# Shaping an antibody Fv against MJ0241

The target is the uncharacterized protein MJ0241 from Methanocaldococcus jannaschii.

Target sequence: MKVVGLTKKIMEHLKEPITIKELAKKLNMHPKNLDVKIRVLRDLGLVETKKGRNGGVRLTKEGLYLLEKGEITLGSLKLQIVAKDRIGLLADITSRISKIGGNITSTVLEREGDEVIIYLVVENVDKDEIKNTLEDVVEKISILW

Starting Fv, with VH and VL each numbered sequentially: VH: QVQLQESGPGLVKPSETLSLTCTVSGFSISKGMKHWVRQAPGKGLEWLGVILPAMGAGYNTPFTSRLTISVDTSKNQFSLKLSSVTAADTAVYYCARQGITSFDHWGQGTLVTVSS VL: EIVLTQSPDFQSVTPKEKVTITCRASQSVRKFLHWYQQKPDQSPKLLIKHATTLVSGIPSRFSGSGSGTDFTLTINSLEAEDAATYYCQQSWEFPPTFGQGTKLEIK

Backbone model:
Amino acid sequence: MKVVGLTKKIMEHLKEPITIKELAKKLNMHPKNLDVKIRVLRDLGLVETKKGRNGGVRLTKEGLYLLEKGEITLGSLKLQIVAKDRIGLLADITSRISKIGGNITSTVLEREGDEVIIYLVVENVDKDEIKNTLEDVVEKISILW
Amino acid sequence: QVQLQESGPGLVKPSETLSLTCTVSGFSISKGMKHWVRQAPGKGLEWLGVILPAMGAGYNTPFTSRLTISVDTSKNQFSLKLSSVTAADTAVYYCARQGITSFDHWGQGTLVTVSS
Amino acid sequence: EIVLTQSPDFQSVTPKEKVTITCRASQSVRKFLHWYQQKPDQSPKLLIKHATTLVSGIPSRFSGSGSGTDFTLTINSLEAEDAATYYCQQSWEFPPTFGQGTKLEIK
């Protein structure tokens, strides 16, 4: 994961506990997209949940260290996507990936009949974030090797 | 007129490297996933791996240490190398093309026997 | 990875009978299930893609049904040339996987 762009912005607001609802409002993000990104950061040991009345999400010591140090880079995801062809399909997919901070480095698109298969290489996002943002606009998402 | 054809030696000695080439025609080798599948005598189909030039090669887990799949786009060919072979690697080897998600075209297959 | 279990493993059949072969997936593969026919000493041939779509050039006596985890290949009036081994294959999740095969023989 790179500590740049959207991820850096999120982490900068997590120096003190904050709820996902409040953070989504501050960042003008859809709460569902933010929740998935927080889950990824938690799985990496970079954020933690504090329970209780003044609870929320905050950086761990490790998370704060990486924010101050600079960059870490996630590996890339190789995706296979199948969808019904339509006007604006590719634009919708790429816009959704961009909104969650994904960087698309390769695109191959092939058609057969009314179906499209799209192969993408995407950086800076996790597989669960991709599935979450695309699940209602495509027939299939497969994470490749 | 999509066609795939396997070629290579039919006999390989144990511990050596099995090397096969699939020559394609009727479609651009740069498009779609291309697969290798094998079938031991009297047994079912076993998927080995895949290549898409823009994304590289992916392998079935048991083969990750021994298998290399590569492509030569200038020759319309993709290739398989399987190192350190044993009698268990004796099989008919198929190359296949993926359409949207199914294997819609297959080569005729080539028998490779691993024997001293 | 997704396991596909075919039933039966073997079936001896009489011409003109209806034949049914099943494929059960260990988790949902939606419609991303395909059927292949392999005659002796031949390469596999795609019959049915995406559970139900008959491939061009395949006789209409072949049909596929199901979605999710339970799939069926049907041969409505068996012909002698249909003696073969039949495989299902899923493409929902990497890596692709095959069923163990169903061998049909003519009585």
């Amino acid at each position: 994961m790179k500590v740049v762009g959207l991820t850096k912005k999120i982490m900068e607001h997590l120096k003190e506990p904050i709820t996902i609802k409040e953070l989504a409002k501050k960042l003008n993000m859809h709460p569902k997209n933010l929740d998935v990104k927080i889950r990824v950061l938690r799985d990496l040991g970079l954020v933690e949940t504090k329970k209780g009345r003044n609870g929320g999400v905050r950086l761990t010591k490790e998370g704060l260290y990486l924010l101050e140090k600079g960059e870490i880079t996630l590996g890339s995801l190789k995706l296979q996507i199948v969808a019904k062809d339509r006007i604006g399909l590719l634009a919708d997919i790429t816009s959704r990936i961009s909104k969650i901070g994904g960087n698309i480095t390769s695109t191959v698109l092939e058609r057969e009949g009314d179906e499209v298969i799209i192969y993408l290489v995407v950086e800076n996002v996790d597989k669960d974030e991709i599935k979450n943002t695309l699940e209602d606009v495509v027939e299939k998402i497969s994470i490749l090797w | 007129q999509v066609q795939l054809q396997e070629s290579g030696p039919g006999l390989v000695k144990p511990s050596e490297t099995l090397s096969l080439t699939c020559t394609v025609s009727g479609f651009s080798i740069s498009k779609g996933m291309k697969h290798w599948v094998r079938q031991a005598p009297g047994k079912g189909l076993e998927w080995l791996g895949v290549i898409l030039p823009a994304m590289g090669a992916g392998y079935n887990t048991p083969f990750t240490s021994r298998l290399t799949i590569s492509v030569d786009t200038s020759k319309n060919q993709f290739s398989l190398k399987l190192s350190s072979v044993t009698a268990a690697d004796t099989a008919v080897y198929y190359c296949a093309r993926q359409g949207i998600t199914s294997f819609d075209h297959w080569g005729q297959g080539t028998l490779v026997t691993v024997s001293s | 990875e997704i396991v596909l279990t075919q039933s039966p493993d073997f079936q001896s059949v009489t011409p003109k009978e209806k034949v049914t072969i099943t494929c059960r997936a260990s988790q949902s593969v939606r419609k991303f299930l395909h059927w292949y026919q392999q005659k002796p000493d031949q390469s596999p041939k795609l019959l049915i893609k995406h559970a139900t779509t008959l491939v061009s050039g395949i006789p209409s006596r072949f049909s596929g049904s199901g979605s999710g985890t339970d799939f069926t290949l049907t041969i409505n009036s068996l012909e002698a040339e249909d003696a073969a081994t039949y495989y299902c294959q899923q493409s929902w999740e990497f890596p692709p996987t095959f069923g163990q095969g169903t061998k049909l023989e003519i009585k």

None of these binders has been made or tested, so every structure and outcome is a computed prediction.

## The hydrophobic patch around target Tyr119 and Trp145

Up, down, or flat: where does binding go after VH K31R + VH M55I?

Prediction: Flat. VH Ile55 keeps methionine's backbone hydrogen bond to target Lys78 and still rests against target Tyr119 and Trp145, but lets go of Val121 and Leu144. VH Arg31 only grazes target Glu110, where lysine sits snugly. The patch seems to tolerate a different hydrophobic shape, and the starting design stays.

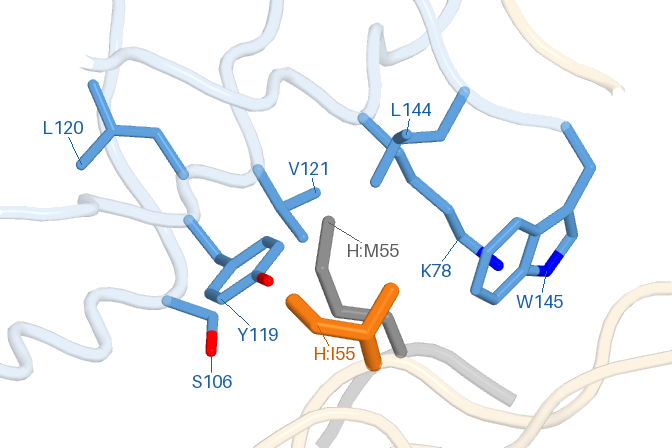
VH M55I near target Lys78, Tyr119 and Trp145, with the old side chain gray, the new one orange and target residues blue. The close-ups each come from a single predicted structure, whose polar contacts are dashed; a bond that most other predictions lack is treated as absent in the text.

Is the VH V50I + VL F94R variant a weaker or stronger partner for the target?

Prediction: Much weaker, it appears. VH Ile50 touches target Trp145 as valine does. VL Arg94 stays against target Leu144 and Trp145, trading a hydrogen bond with Ser142 for one with the Leu144 backbone. Such similar contacts hardly explain the drop, though a charge on this nonpolar surface may be costly.

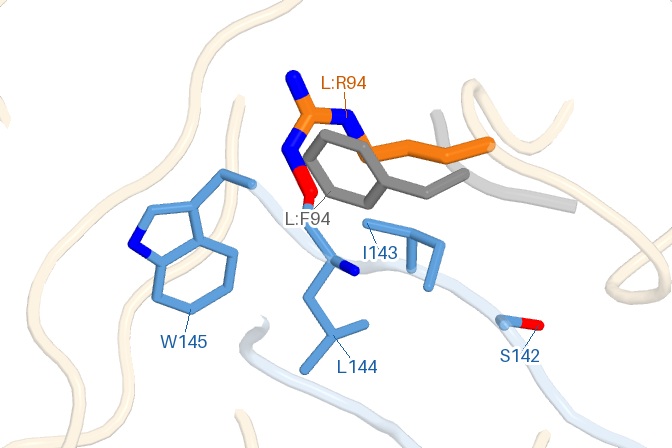
VL F94R beside target Ser142, Leu144 and Trp145.

Would VH I100G + VL F94S be a gain or a loss for binding?

Prediction: A loss. VH Ile100 nestles against target Val82, Glu112 and Ile117, a surface that glycine merely skims. VL Ser94 holds on to target Leu144 but no longer reaches Trp145. Both mutations remove hydrophobic bulk, and new hydrogen bonds elsewhere apparently cannot compensate.

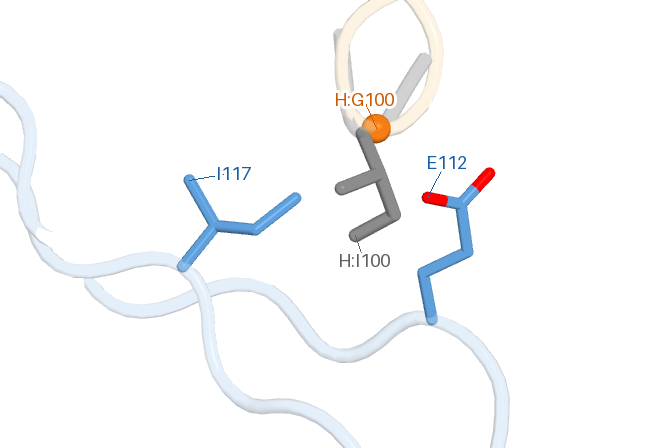
VH I100G near target Glu112 and Ile117, with the old binder laid onto the new pose.

Does binding go up, go down or stay flat after VH M55D + VH Q98Y?

Prediction: Far down. The variant cannot be placed reliably on the target, so only the old contacts offer clues. Aspartate would bring a charge to the hydrophobic site of VH Met55, and tyrosine would add bulk where VH Gln98 hydrogen-bonds to target Tyr119. Either could be responsible.

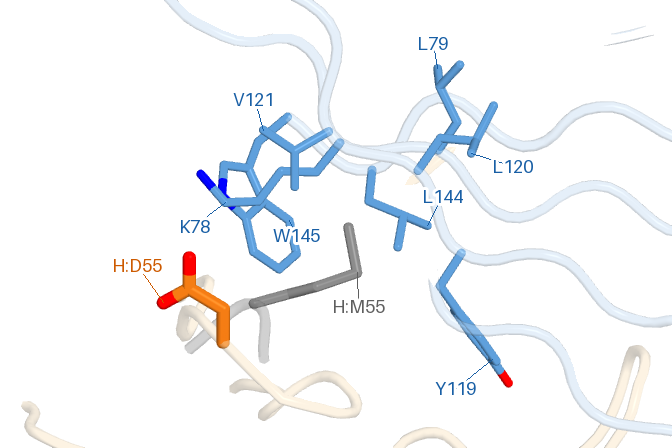
VH M55D with target Lys78, Tyr119, Val121 and Trp145.

## The acidic stretch at target Glu110 and Glu112

Does VH I100N + VL F32H make a weaker or stronger partner?

Prediction: Far weaker. VH Asn100 leaves target Val82 and Ile117 and hydrogen-bonds to Glu112 and the Arg111 backbone. VL His32 exchanges target Val82 and Lys140 for Glu115 and Ile117. The Fv shifts, and VH Met33 comes away from target Tyr119 and Leu144. The polar bonds seem a poor trade for the original fit.

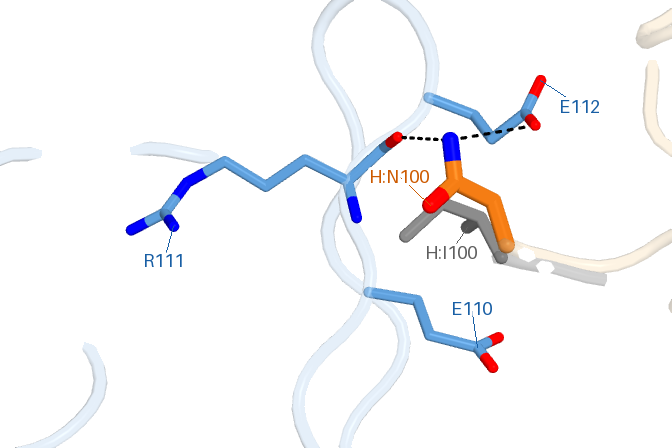
VH I100N near target Glu110, Arg111 and Glu112, with the old binder laid onto the new pose.

Is VH G32Y + VL W92D a gain or a loss?

Prediction: A loss. VH Tyr32 hydrogen-bonds to target Glu112, replacing glycine's backbone bond to Glu110. VL Asp92 scarcely reaches target Lys140, against which tryptophan lies, and forms no salt bridge with it. The hydrogen bond from VH Gln98 to target Tyr119 also goes. An opposite charge nearby does not guarantee an ion pair.

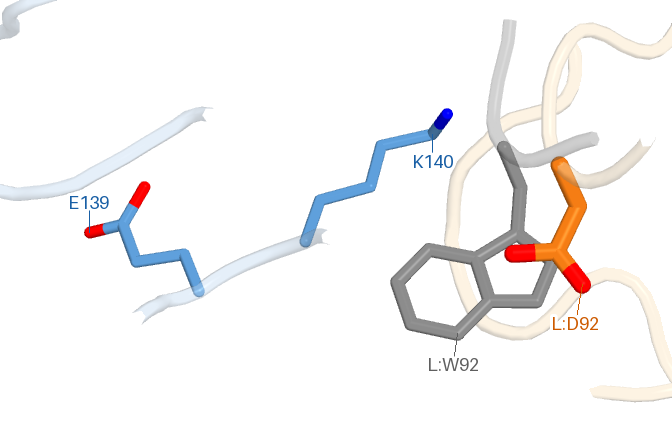
VL W92D beside target Glu139 and Lys140.

Up, down, or flat after VH G32R + VH G56D?

Prediction: Flat. VH Arg32 keeps the backbone bond to target Glu110 and adds a salt bridge to it. VH Asp56 pairs with target Lys78, whereas glycine only brushes Trp145. The cost of stripping water from these charges may cancel their benefit. The starting Fv remains the best design so far.

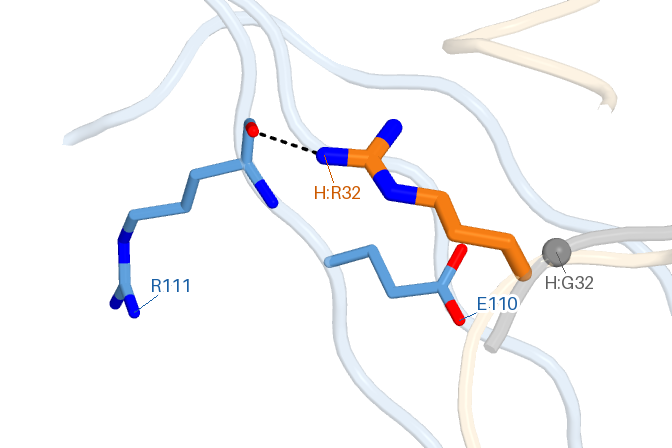
VH G32R beside target Glu110 and Arg111.

## The strand faces around target Val121, Val82 and Lys140

Is the VH M55L + VL F32Y variant a weaker or stronger partner?

Prediction: Stronger, it appears. VH Leu55 retains methionine's contacts with target Lys78, Tyr119, Val121 and Trp145, though not Leu144. VL Tyr32 stays on target Lys140 and leaves Val82. The contacts do not explain the improvement, although leucine's lower flexibility might help. Both mutations are carried forward in the best design so far.

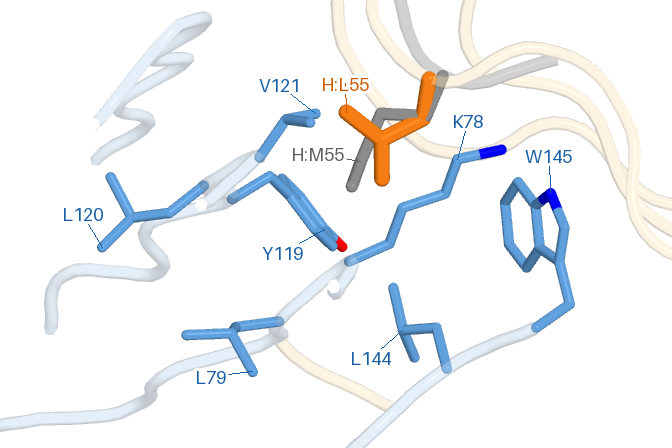
VH M55L among target Lys78, Tyr119, Val121 and Trp145.

Would adding VH K31R + VH I100V bring a gain or a loss?

Prediction: Neither one. VH Val100 covers target Val82, Glu112 and Ile117 as isoleucine does, and adds a backbone hydrogen bond to Gln80. VH Arg31 stays on target Glu110 and bonds to the Leu109 backbone. A smaller branched side chain seems sufficient at VH 100, but neither mutation is kept.

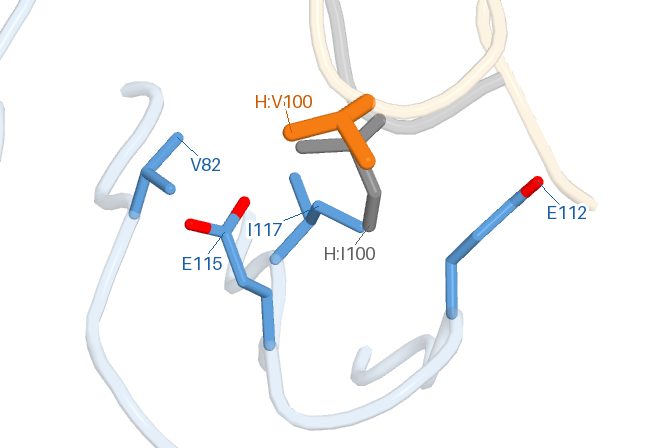
VH I100V near target Val82, Glu112 and Ile117.

Is binding up, down, or flat with VH L55W + VL K31H?

Prediction: Sharply down. VH Trp55 reaches target Leu120 and Ser106 but gives up leucine's contact with Trp145. VL His31 loses the salt bridges that lysine makes to target Glu115 and Glu139. Histidine is mostly uncharged at neutral pH, making it a plausible cause, though tryptophan's bulk may also matter.

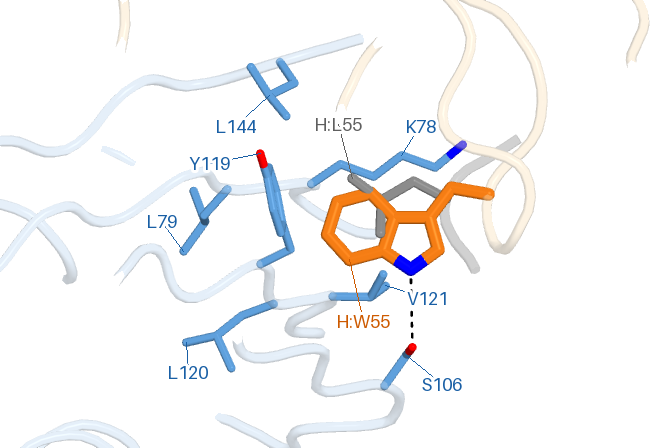
VH L55W among target Lys78, Ser106, Tyr119 and Val121.

Weaker or stronger: what kind of partner is VH V50Y + VH L52W?

Prediction: Much weaker. VH Trp52 extends beyond leucine's contact with target Tyr119 to Val108 and Glu110. VH Tyr50 meets target Leu144 and bonds to the Trp145 backbone, but loses valine's close fit against that residue. VH Met33 also parts from target Trp145, suggesting that the larger rings crowd their neighbours.

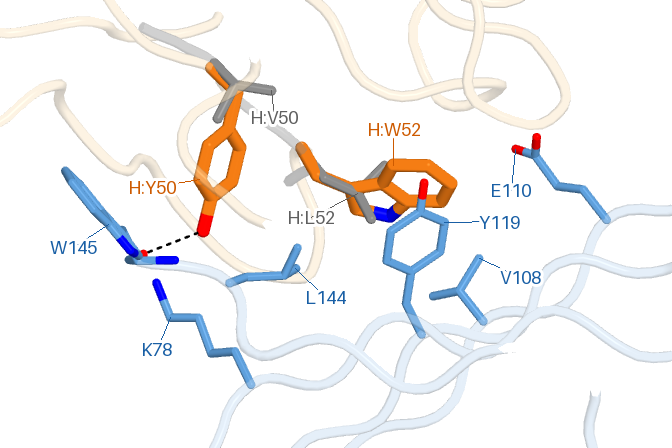
VH V50Y + VH L52W with target Val108, Tyr119, Leu144 and Trp145.

## The VH loops, from target Glu110 to Trp145

Would VH G32S + VH G99K be a gain or a loss for binding?

Prediction: A gain. VH Gly99 hardly meets target Glu112, whereas lysine lies along Glu110 and Glu112 and forms a salt bridge with Glu110. VH Ser32 hydrogen-bonds to target Glu110 in place of glycine's backbone bond. Together they appear to complement the acidic surface, and both join the best design so far.

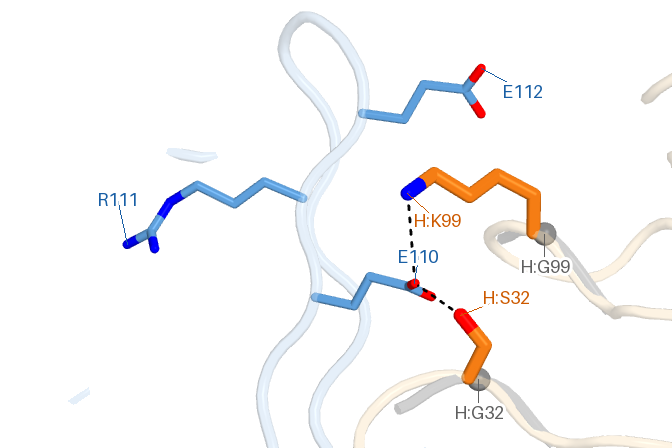
VH G32S + VH G99K beside target Glu110, Arg111 and Glu112.

Up, down, or flat: what follows VH V50F + VH A57I?

Prediction: Far down. VH Phe50 touches target Leu144 instead of Trp145, while VH Ile57 loses alanine's backbone bond to target Trp145 and finds no lasting contact. VH Met33 slips off that tryptophan too. The space around the target's terminal residue seems to suit small side chains.

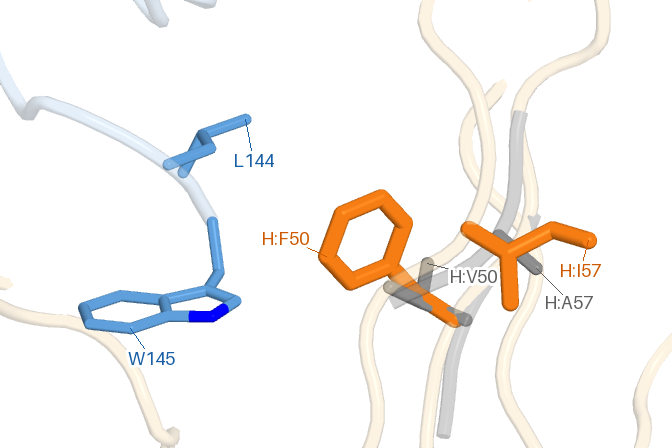
VH V50F + VH A57I near target Leu144 and Trp145.

Is the VH Q98E + VH S102K variant a weaker or stronger partner?

Prediction: Slightly stronger, it appears. VH Glu98 hydrogen-bonds to target Gln80 instead of Tyr119. VH Lys102 forms a salt bridge with target Glu112, where serine has no stable contact. However, VL Lys49 loses its own bridge to that glutamate and VH Asp104 now sits close to it, perhaps limiting the benefit. Both mutations enter the best design so far.

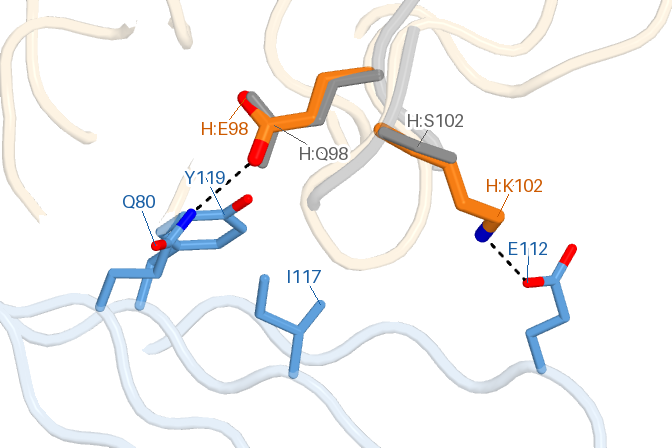
VH Q98E + VH S102K with target Gln80, Glu112 and Tyr119.

A gain or a loss: which comes of VH L55F + VH I100V?

Prediction: Neither one. VH Phe55 keeps leucine's partners and spreads onto target Ser106, Val108 and Leu120. VH Val100 holds target Glu112 and Ile117 but drops Glu115, while VH Leu52 leaves target Val108. These changes may offset each other, and neither mutation is adopted.

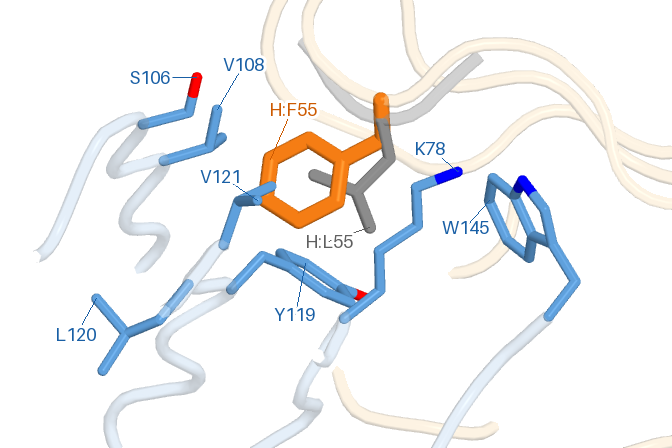
VH L55F among target Lys78, Val108, Tyr119 and Trp145.

## VL CDR3 and the target's C-terminal stretch

Does binding move up, move down or stay flat with VH I100K + VL W92D?

Prediction: Down. VH Lys100 stays against target Glu112 and Ile117 and gains a salt bridge to Glu115. VL Asp92 keeps the backbone bond to target Lys140 but loses tryptophan's packing, and VL Arg30 comes near that like-charged lysine. Charges seem poor substitutes at one or both of these hydrophobic positions.

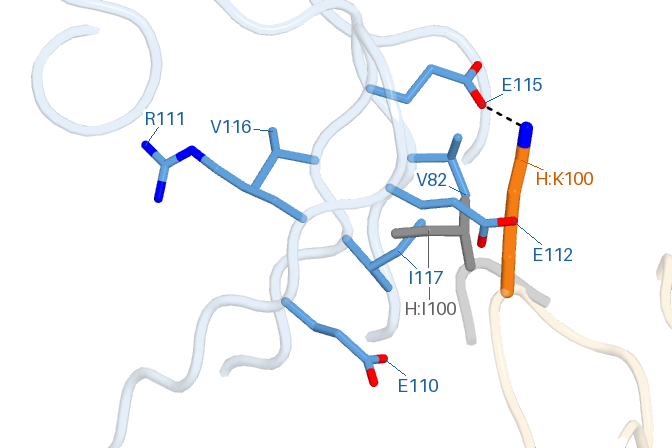
VH I100K near target Glu112, Glu115 and Ile117.

Does VH K31Y + VL F94Y give a weaker or stronger partner?

Prediction: Apparently neither. VL Tyr94 lies against target Leu144 and Trp145 just as phenylalanine does, suggesting that the ring is what counts. VH Tyr31 keeps target Val108 and adds Glu110, while VH Leu55 loses packing against target Lys78 and Val121. The best design so far is unchanged.

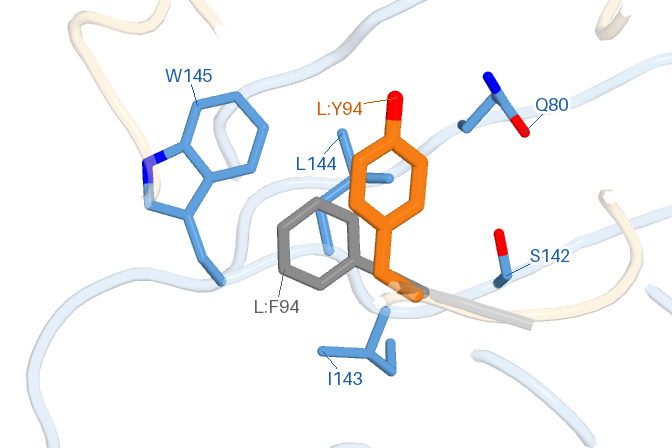
VL F94Y beside target Ser142, Leu144 and Trp145.

Would VL W92Y + VL F94Y be a gain or a loss?

Prediction: Neither one. VL Tyr92 gives up tryptophan's packing against target Lys140, but keeps the backbone bond there and adds another to Ser142. VL Tyr94 again preserves the contacts with target Leu144 and Trp145. Aromatic exchanges seem tolerated in this loop, though these are not kept.

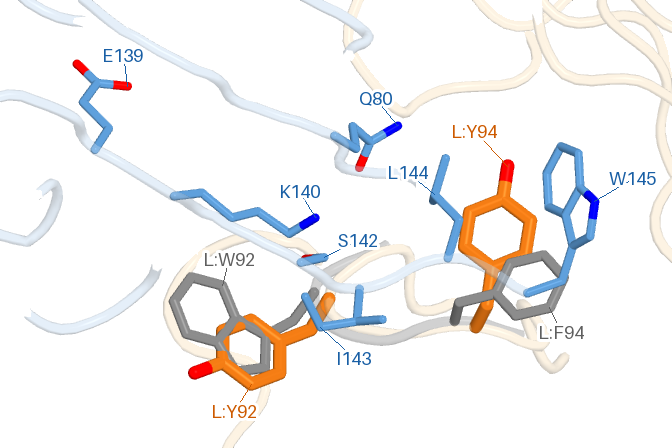
VL W92Y + VL F94Y along target Lys140, Ser142, Leu144 and Trp145.

## The interface as a whole

The best design overall carries VH G32S + M55L + Q98E + G99K + S102K together with VL F32Y. It is predicted to bind far better than the starting Fv, and its interface is modelled with confidence.

Final sequence: VH: QVQLQESGPGLVKPSETLSLTCTVSGFSISKSMKHWVRQAPGKGLEWLGVILPALGAGYNTPFTSRLTISVDTSKNQFSLKLSSVTAADTAVYYCAREKITKFDHWGQGTLVTVSS VL: EIVLTQSPDFQSVTPKEKVTITCRASQSVRKYLHWYQQKPDQSPKLLIKHATTLVSGIPSRFSGSGSGTDFTLTINSLEAEDAATYYCQQSWEFPPTFGQGTKLEIK

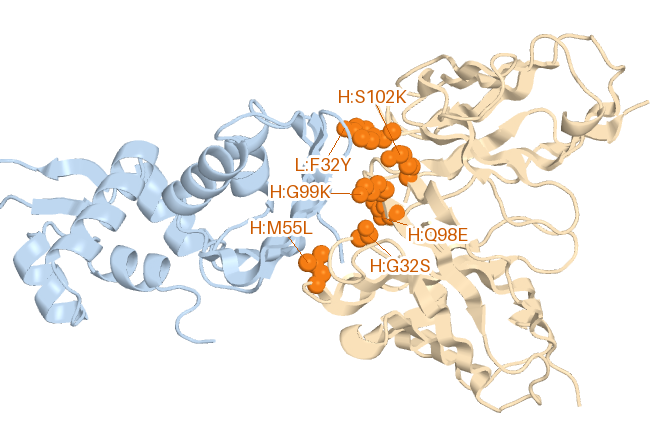
The whole final complex, with the target pale blue, the binder pale orange and side chains that differ from the start as orange spheres.

So what does this target want from a binder? Because the mutations come in pairs, each preference is an inference. Around target Tyr119, Leu144 and Trp145, the predictions favor a close hydrophobic fit from VH Met33, Val50, Leu52 and Ala57, with phenylalanine or tyrosine at VL 94. Leucine suits VH 55, where methionine, isoleucine and phenylalanine also appear acceptable. Beside target Ile117, they favor isoleucine or valine at VH 100, and beside target Lys140, aromatic residues at VL 32 and VL 92.

For the acidic surface, the predictions favor lysines: VH Lys99 for target Glu110, VH Lys102 for target Glu112, and VL Lys31 for target Glu115 and Glu139. VH Ser32 and VH Glu98 accompany them with hydrogen bonds. The added lysines that are kept replace small residues with little contact to lose.

The predictions argue against enlarging VH 50, removing the charge at VL 31, placing aspartate or tryptophan at VH 55, and exchanging the hydrophobic side chains at VH 100, VL 92 or VL 94 for charged or small polar ones. Extra salt bridges and hydrogen bonds do not reliably improve modelled binding, and they seem most useful when the hydrophobic fit survives.